Designing an antibody against a thioredoxin family protein

The target is a thioredoxin family protein from Actinotalea fermentans, possibly a single domain of it. The binder is an antibody Fv.

Target sequence: MGSDGRVVLYVRAGCHLCATGREVVAGVTEELGVPFNEVDIDVSPSTRSLFGELVPAVTVDGVLVDHWRIDPMRLRRALAGSA

Starting design: VH: QVQLQESGPGLVAPSQSLSITCTVSGFSLTFYFVNWVRQPPGKGLEWLGMILAFGNTDYNSALKSRLSISKDNSKSQVFLKMNSLHTDDTARYYCARENESRVFYWGQGTTVTVSS VL: DIVLTQSPASLSASVGETVTITCRASGNIDIYLAWYQQKQGKSPQLLVYYASNLADGVPSRFSGSGSGTQYSLKINSLQPDDFGSYYCQHPSSPYTFGGGTKLEIK

Predicted complex (target, then binder):
Amino acid sequence: MGSDGRVVLYVRAGCHLCATGREVVAGVTEELGVPFNEVDIDVSPSTRSLFGELVPAVTVDGVLVDHWRIDPMRLRRALAGSA
Amino acid sequence: QVQLQESGPGLVAPSQSLSITCTVSGFSLTFYFVNWVRQPPGKGLEWLGMILAFGNTDYNSALKSRLSISKDNSKSQVFLKMNSLHTDDTARYYCARENESRVFYWGQGTTVTVSS
Amino acid sequence: DIVLTQSPASLSASVGETVTITCRASGNIDIYLAWYQQKQGKSPQLLVYYASNLADGVPSRFSGSGSGTQYSLKINSLQPDDFGSYYCQHPSSPYTFGGGTKLEIK
Repeated sequence: MGSDGRVVLYVRAGCHLCATGREVVAGVTEELGVPFNEVDIDVSPSTRSLFGELVPAVTVDGVLVDHWRIDPMRLRRALAGSA
Repeated sequence: QVQLQESGPGLVAPSQSLSITCTVSGFSLTFYFVNWVRQPPGKGLEWLGMILAFGNTDYNSALKSRLSISKDNSKSQVFLKMNSLHTDDTARYYCARENESRVFYWGQGTTVTVSS
Repeated sequence: DIVLTQSPASLSASVGETVTITCRASGNIDIYLAWYQQKQGKSPQLLVYYASNLADGVPSRFSGSGSGTQYSLKINSLQPDDFGSYYCQHPSSPYTFGGGTKLEIK
């Protein structure tokens, strides 16, 4: 089935692009049959420091794939091209 | 004001390496992705690769074995290196900042001629 | 990898004419297509993003359209400043460009 923990979406309360980013990530991951985790960056000082200027941001296997206006094609390619 | 300026060697001999520096201003390399594109004389645009905000890279698969992209955030510089040059590598080389809609804001480009 | 096929490769037209340039993708790109104009000796400049949205400062005589695999750039009432080369681009990695269309004054 899907891979646990490969895809992480980083968000923040009050982030006006985050709802759209979540819709993109949820759509792509559902299409490909993999799960994603959503992380509120404000629960950890280290996560806030890394992503505070980049929300929404999506990583695959810890590697930043896209941020702000997340491109579904880029995310699909990151998930399909990881061999 | 966003600016990108490429600086390269102009003339390089075949089999040598090409190094081009893209110096940027008006935006931070910690937030924006930078792409490299080349254009041979009288021909179209060919994407070479990119460096993302966290420093990870992606390359044109046909050229990947010869390309290396890196950056220095503190100097506002992105670097392109290409090994094992051929005369077919003669082109104008551009760096470009990717915006939120994944479209490019281009530098002026620098011409590199590969010839003996 | 997506391949973009642009047509025509070259086009001659007179000031005041309307022209259409096409870009066909080898697979569905869901409106993720941009158009650039490049004048001789200059860097490319953005005209259209997301298939149909005009970039800031672009005259309304330019319009983009299309979906799926078929896309077009239309230029109404050609002006002298419109002559040059036009490229379509799919702006997702790997980034691909069409082969270009050279638009010349007749």

The site considered here spans a helix carrying Leu50, Phe51, Glu53 and Leu54, a strand from Val63 to His67, a loop with Trp68, Arg69 and Asp71, and helical Arg74 and Arg77. Numbering runs sequentially along each chain, without an antibody numbering scheme, and residues without a heavy-chain or light-chain label are the target's.

All structures and binding effects here are computed, not measured. The starting design, which has no reliably predicted pose, is the first running best.

Round 1. Would heavy-chain T30L, D58E and E100R give a firmer predicted hold on the target?

Result: No, less firm. These substitutions touch all three heavy-chain binding loops, but neither design docks reliably, so contacts cannot explain the difference.

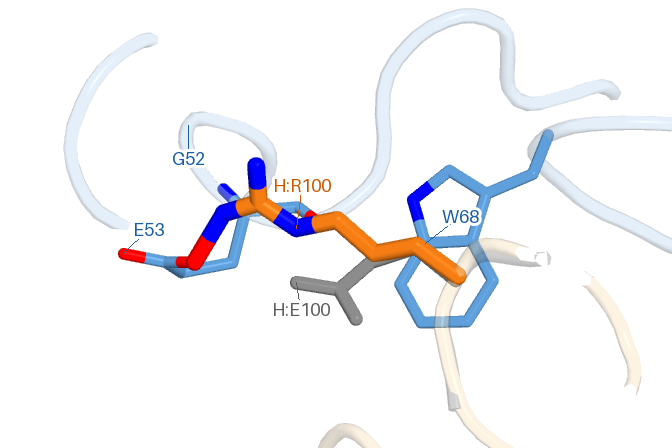
Heavy-chain E100R near target Glu53 and Trp68, with the old binder overlaid on the new pose; old side chains are gray, new ones orange and target residues blue. Each close-up shows one of several predicted models, with close polar atoms joined by dashes; the text goes by what most predictions agree on, which may be fewer bonds.

Round 2. Is the variant with heavy-chain R102Y and light-chain Y32E a stronger predicted binder than the running best?

Result: No, weaker. Both substitutions shift the binder toward negative charge, and its placement stays uncertain.

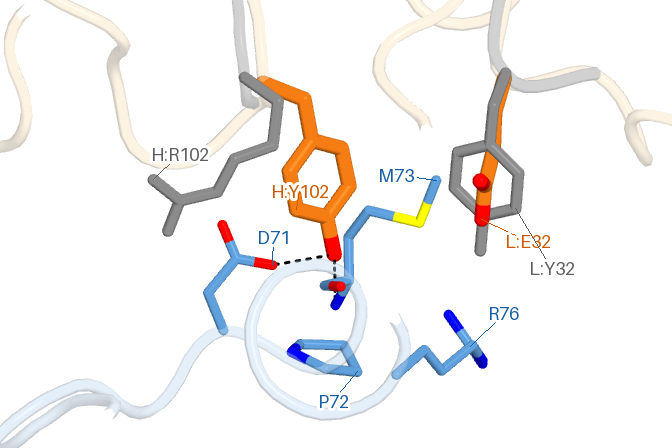
Heavy-chain R102Y and light-chain Y32E, overlaid near target Asp71, Met73 and Arg76.

Round 3. Are heavy-chain Y32F and L52I predicted to be beneficial, detrimental or neutral?

Result: Detrimental. Removing a hydroxyl in CDR-H1 and rearranging an aliphatic side chain in CDR-H2 yields no dependable interface to interpret.

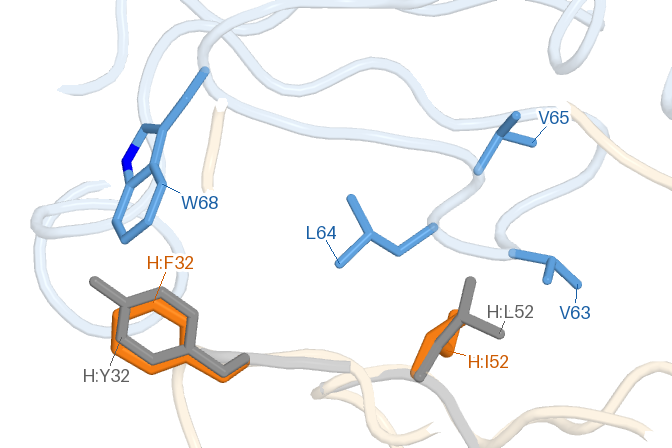
Heavy-chain Y32F and L52I with target Val63, Leu64, Val65 and Trp68.

Round 4. With heavy-chain F31Y and E98N, would the modelled grip be firmer?

Result: No, less firm. CDR-H1 gains a hydroxyl and CDR-H3 loses an acid, but the pose remains unresolved.

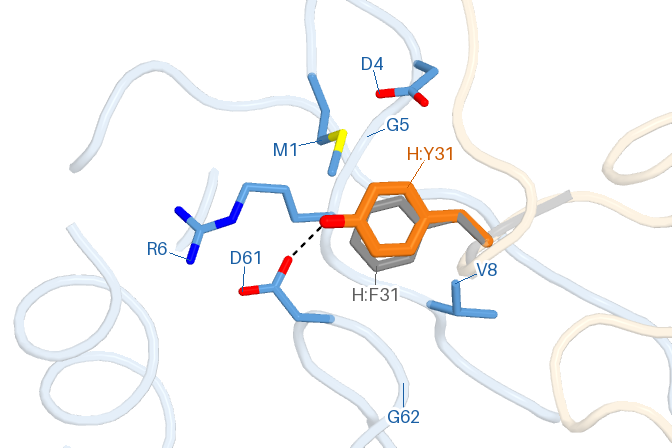
Heavy-chain F31Y, overlaid near target Asp4, Arg6 and Asp61.

Round 5. Do light-chain S92K and Y95I make a stronger predicted binder?

Result: No, weaker. CDR-L3 gains a positive charge and loses a ring, again without trustworthy contacts.

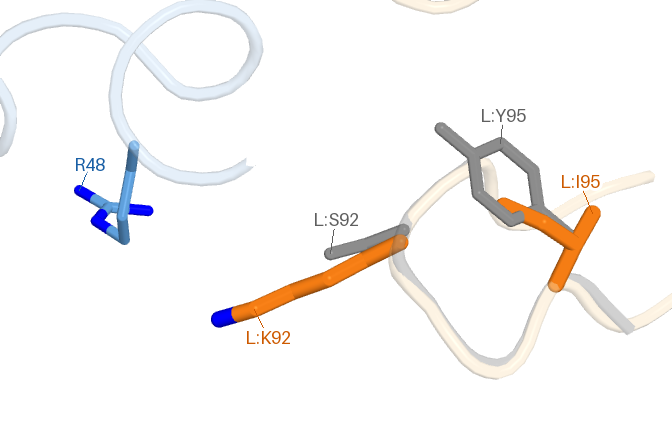
Light-chain S92K and Y95I, overlaid near target Arg48.

Round 6. Which label fits the predicted effect of heavy-chain F31W and R102F: beneficial, detrimental or neutral?

Result: Detrimental. Extra aromatic surface in CDR-H1 and CDR-H3 does not settle the binder, and the starting design remains the running best.

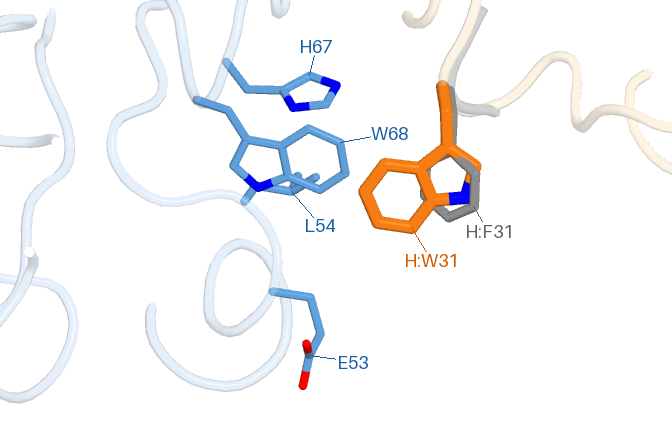
Heavy-chain F31W, overlaid near target Glu53, Leu54, His67 and Trp68.

Round 7. Would heavy-chain F33K, L52Q and E100R give a firmer predicted hold?

Result: Yes, far firmer, and all three are carried forward. A well-defined pose appears. Heavy-chain Lys33 in CDR-H1 forms a salt bridge with Asp66 and rests against His67, though it lies near the like charge of Arg74. Heavy-chain Gln52 in CDR-H2 hydrogen-bonds to the Val65 backbone, and heavy-chain Arg100 in CDR-H3 lies against Trp68.

The polar groups plausibly anchor the binder to the target's strand as phenylalanine and leucine could not. No substitution is isolated, though round 1 shows that E100R does not guarantee a pose.

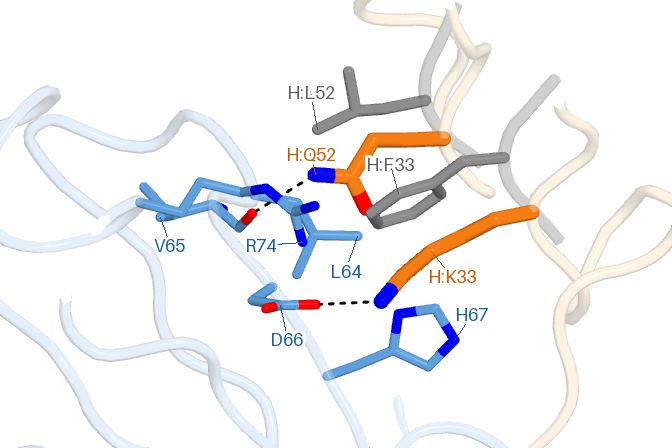
Heavy-chain F33K and L52Q with target Val65, Asp66, His67 and Arg74.

Round 8. Is the variant with heavy-chain D58E and light-chain Y32Q a stronger predicted binder?

Result: Yes, stronger, and both are kept. Heavy-chain Asp58 in CDR-H2 had no lasting contact, whereas the longer glutamate reaches Arg74, packing against it and forming a salt bridge. Light-chain position 32 makes no steady contact either way. The extra reach is a likely explanation, although the pair is not separated.

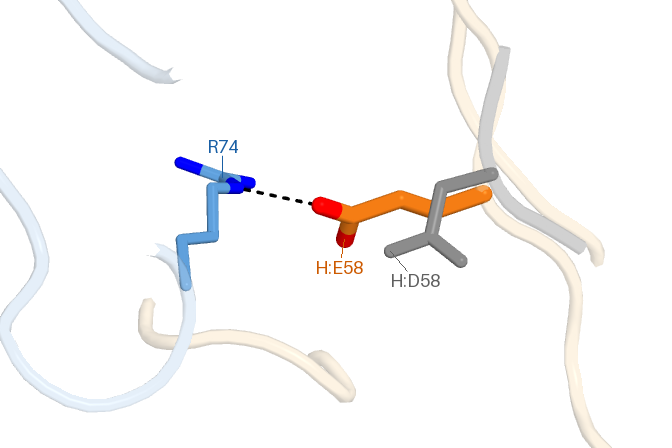
Heavy-chain D58E with target Arg74.

Round 9. Are heavy-chain E58R, N99D and R102H predicted to be beneficial, detrimental or neutral?

Result: Strongly detrimental, and the pose becomes unreliable. E58R puts a positive charge where the partner of Arg74 was. R102H removes a CDR-H3 arginine that hydrogen-bonded to the Arg69 and Ile70 backbone and packed against Arg69 and Asp71. Either could be costly, while heavy-chain Asn99 had no steady contact to lose.

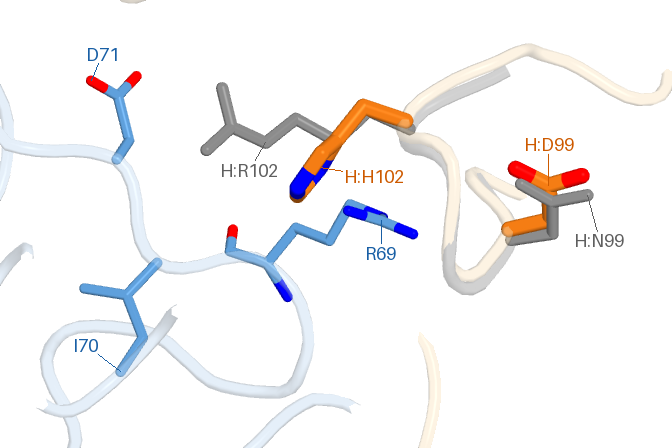
Heavy-chain R102H and N99D, placed on the earlier pose near target Arg69, Ile70 and Asp71.

Round 10. With heavy-chain F31N and A53P, would the modelled grip be firmer?

Result: Yes, firmer, and this becomes the running best. In CDR-H2, heavy-chain Ala53 only grazed Leu54, Leu64 and His67, while proline sits against them. Its ring may fill the space and stiffen the loop.

That may offset some losses. Heavy-chain Asn31 keeps the contact with Glu53 but lacks the phenylalanine's packing against Leu54 and Trp68 and the backbone hydrogen bond to His67. Heavy-chain Lys33 also stops packing against His67.

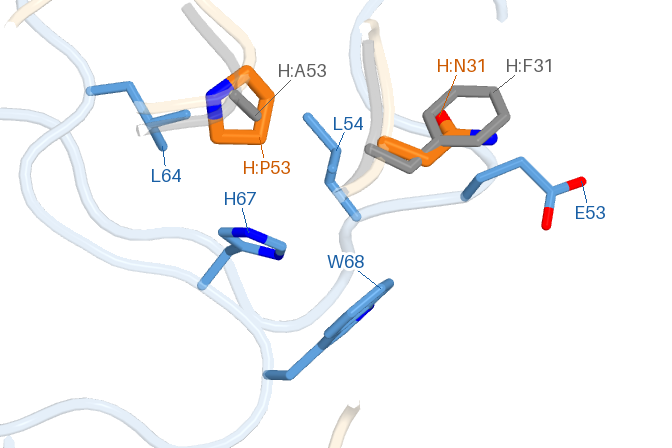
Heavy-chain F31N and A53P with target Glu53, Leu54, Leu64, His67 and Trp68.

Round 11. Do heavy-chain F54L and light-chain Y95R make a stronger predicted binder?

Result: No, far weaker, with no dependable pose. Heavy-chain Phe54 in CDR-H2 nestled against Phe51, Leu54 and Leu64, a hydrophobic patch that leucine may fill less well. Light-chain Tyr95 brushed Arg74, which an arginine could repel. The two effects cannot be separated.

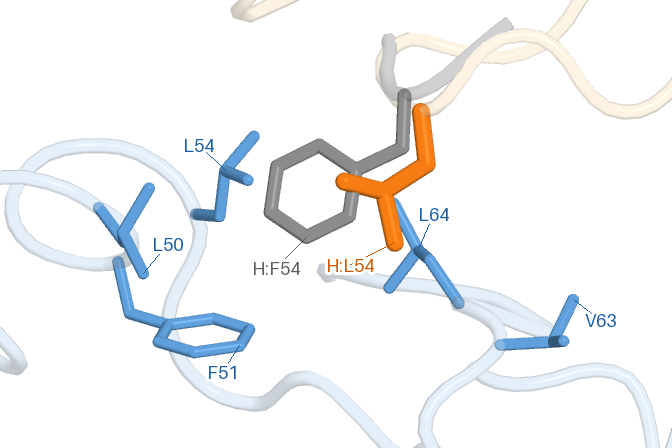
Heavy-chain F54L, placed on the earlier pose near target Phe51, Leu54 and Leu64.

Round 12. Is the predicted effect of heavy-chain F54Y and light-chain S92D beneficial, detrimental or neutral?

Result: Detrimental. Heavy-chain Tyr54 still meets Leu54 and Leu64 and gains a hydrogen bond to the Leu50 backbone, but loses Phe51. In CDR-L3, light-chain Ser92 hydrogen-bonded to Asp71, and aspartate instead sets acid against acid. Poorer packing and repulsion may both contribute.

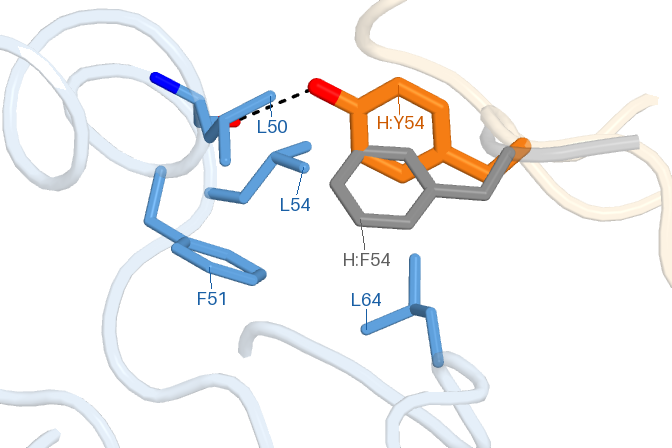
Heavy-chain F54Y with target Leu50, Phe51, Leu54 and Leu64.

Round 13. Would heavy-chain N56L and light-chain P94L give a firmer predicted hold?

Result: Yes, firmer, and both are carried forward. Heavy-chain position 56 in CDR-H2 trades a hydrogen bond to the Leu64 backbone for packing against Val63, plausibly extending the hydrophobic contact. Light-chain Pro94 grazed Arg77, and leucine makes no steady contact. Neighbouring light-chain Ser93 gains packing against Arg74 and loses a backbone hydrogen bond to Arg77, so either substitution could matter.

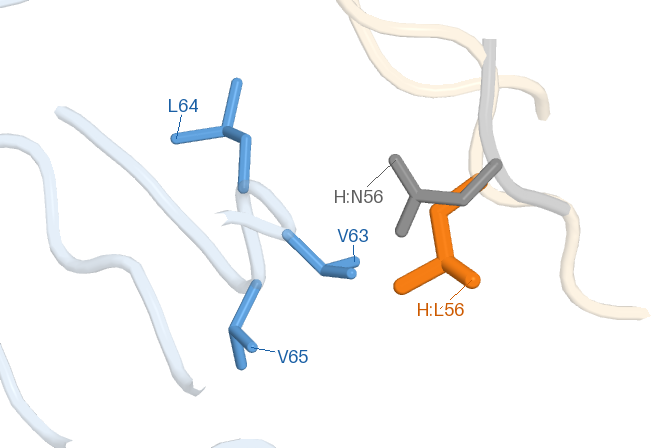
Heavy-chain N56L with target Val63, Leu64 and Val65.

Round 14. Is the variant with heavy-chain T30L and V103A a stronger predicted binder?

Result: No, about equivalent, so neither is kept. Heavy-chain position 30 only skims Leu54 with either side chain, and heavy-chain position 103 has no lasting contact. Elsewhere, heavy-chain Lys33 gains a hydrogen bond to His67 while heavy-chain Arg100 loses its backbone hydrogen bond to Arg69, changes that may cancel.

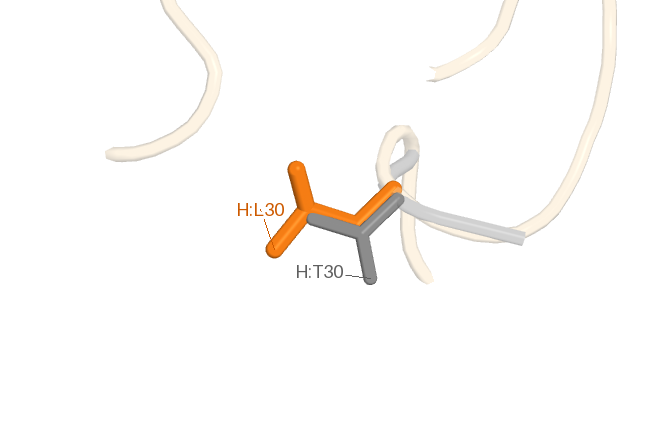
Heavy-chain T30L, with no target residue close enough to draw.

Round 15. Are heavy-chain N99T and light-chain S93G predicted to be beneficial, detrimental or neutral?

Result: Detrimental. In the running best, light-chain Ser93 packs against Arg74, hydrogen-bonds to Arg77 and makes a backbone hydrogen bond to Asp71. Glycine offers only backbone hydrogen bonds, to Asp71 and Arg74. Heavy-chain Arg102 also loses a salt bridge with Asp71. Heavy-chain position 99 just brushes Trp68 either way, so the missing serine side chain is the likelier cause.

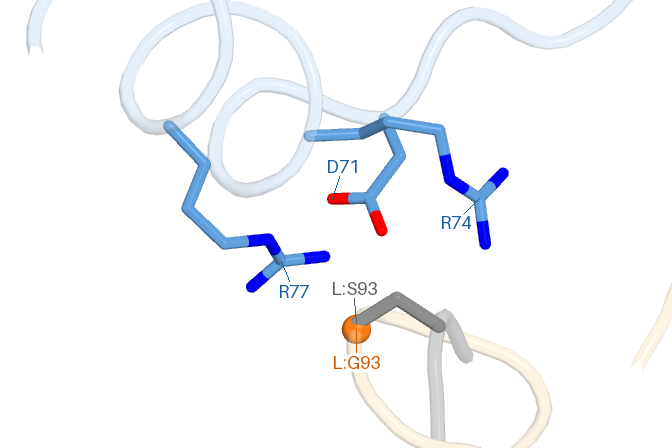
Light-chain S93G with target Asp71, Arg74 and Arg77.

Round 16. With heavy-chain S101T and V103A plus light-chain S93G, would the modelled grip be firmer?

Result: No, less firm. Light-chain Gly93 retains only the backbone hydrogen bond to Asp71. Heavy-chain position 101 loses its faint touch on Arg69, heavy-chain position 103 still has no steady contact, and heavy-chain Arg100 loses its backbone hydrogen bond to Arg69. A second decline with S93G suggests that the serine matters, without proving it.

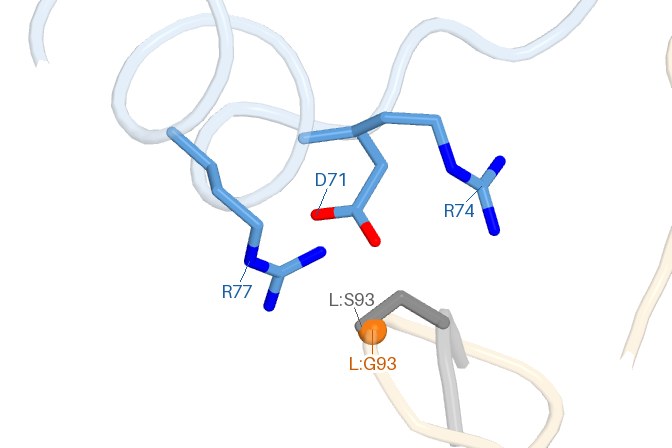
Light-chain S93G with target Asp71, Arg74 and Arg77.

Round 17. Do heavy-chain P53N and F54Y make a stronger predicted binder?

Result: No, far weaker, and the binder can no longer be placed reliably. Together, heavy-chain Pro53 and Phe54 covered Leu50, Phe51, Leu54, Leu64 and His67. Both replacements bring polar groups to this largely hydrophobic surface. Since F54Y kept a pose in round 12, losing the proline may be the greater disruption.

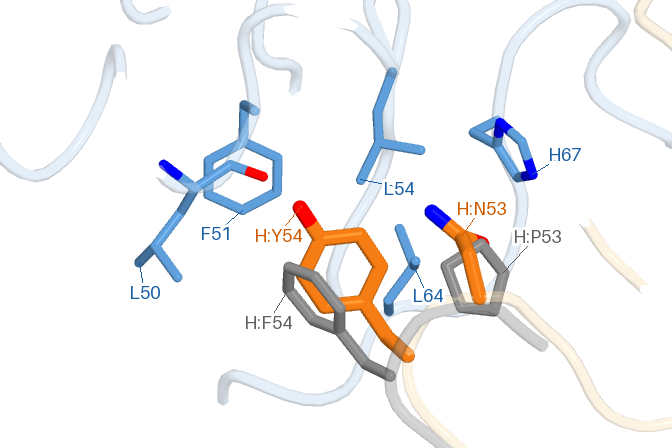
Heavy-chain P53N and F54Y, placed on the earlier pose near target Phe51, Leu54, Leu64 and His67.

Round 18. Is the predicted effect of heavy-chain P53H and light-chain Y50M beneficial, detrimental or neutral?

Result: Strongly detrimental, leaving no trustworthy pose. Histidine may be too bulky and polar for the spot against Leu54, Leu64 and His67. In CDR-L2, light-chain Tyr50 packed against and hydrogen-bonded to Arg69, and methionine has neither its ring nor its hydroxyl. Either loss could be responsible.

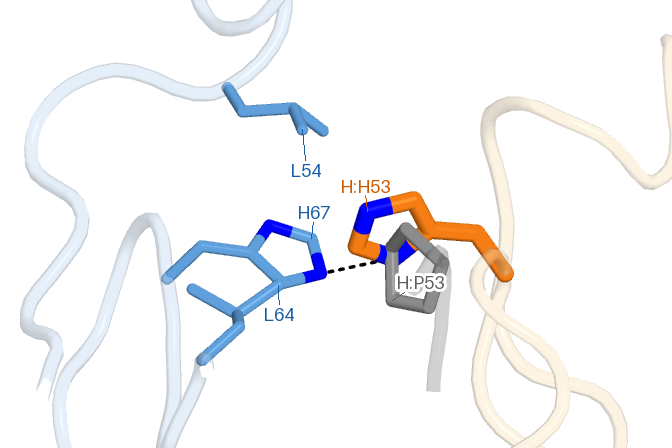
Heavy-chain P53H with target Leu54, Leu64 and His67.

The best design overall comes from round 13, with a confidently modelled interface and far better predicted binding than the start. It carries heavy-chain F31N, F33K, L52Q, A53P, F54 unchanged, N56L, D58E and E100R, with light-chain Y32Q and P94L.

Final design: VH: QVQLQESGPGLVAPSQSLSITCTVSGFSLTNYKVNWVRQPPGKGLEWLGMIQPFGLTEYNSALKSRLSISKDNSKSQVFLKMNSLHTDDTARYYCARENRSRVFYWGQGTTVTVSS VL: DIVLTQSPASLSASVGETVTITCRASGNIDIQLAWYQQKQGKSPQLLVYYASNLADGVPSRFSGSGSGTQYSLKINSLQPDDFGSYYCQHPSSLYTFGGGTKLEIK

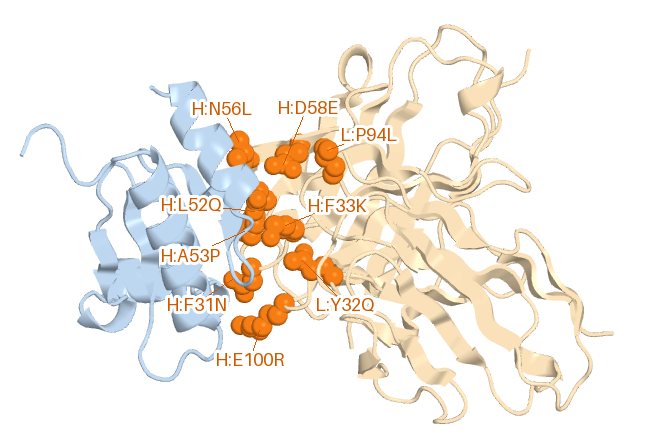
The whole final complex, with the target pale blue, the binder pale orange and side chains that differ from the start as orange spheres.

Every round combines substitutions, so individual preferences remain inferences. The predictions favor nonpolar side chains on the target's hydrophobic patch: compact heavy-chain Pro53 and aromatic Phe54 around Leu54 and Leu64, with heavy-chain Leu56 against Val63. Along the strand, they favor a positive charge at heavy-chain position 33 for Asp66 and glutamine at heavy-chain position 52 for the Val65 backbone.

Around the target's loop, they favor heavy-chain Tyr32 and Arg100 against Trp68, light-chain Tyr50 against Arg69, and heavy-chain Arg102 paired with Asp71. Arg74 is served by a long acid at heavy-chain position 58 and a hydrogen bond from light-chain Tyr95, and Arg77 by the small, polar light-chain Ser93.

They argue against polar replacements at heavy-chain positions 53 and 54, a smaller side chain in place of heavy-chain Phe54, glycine at light-chain position 93, an acid beside Asp71, and further positive charge facing Arg74.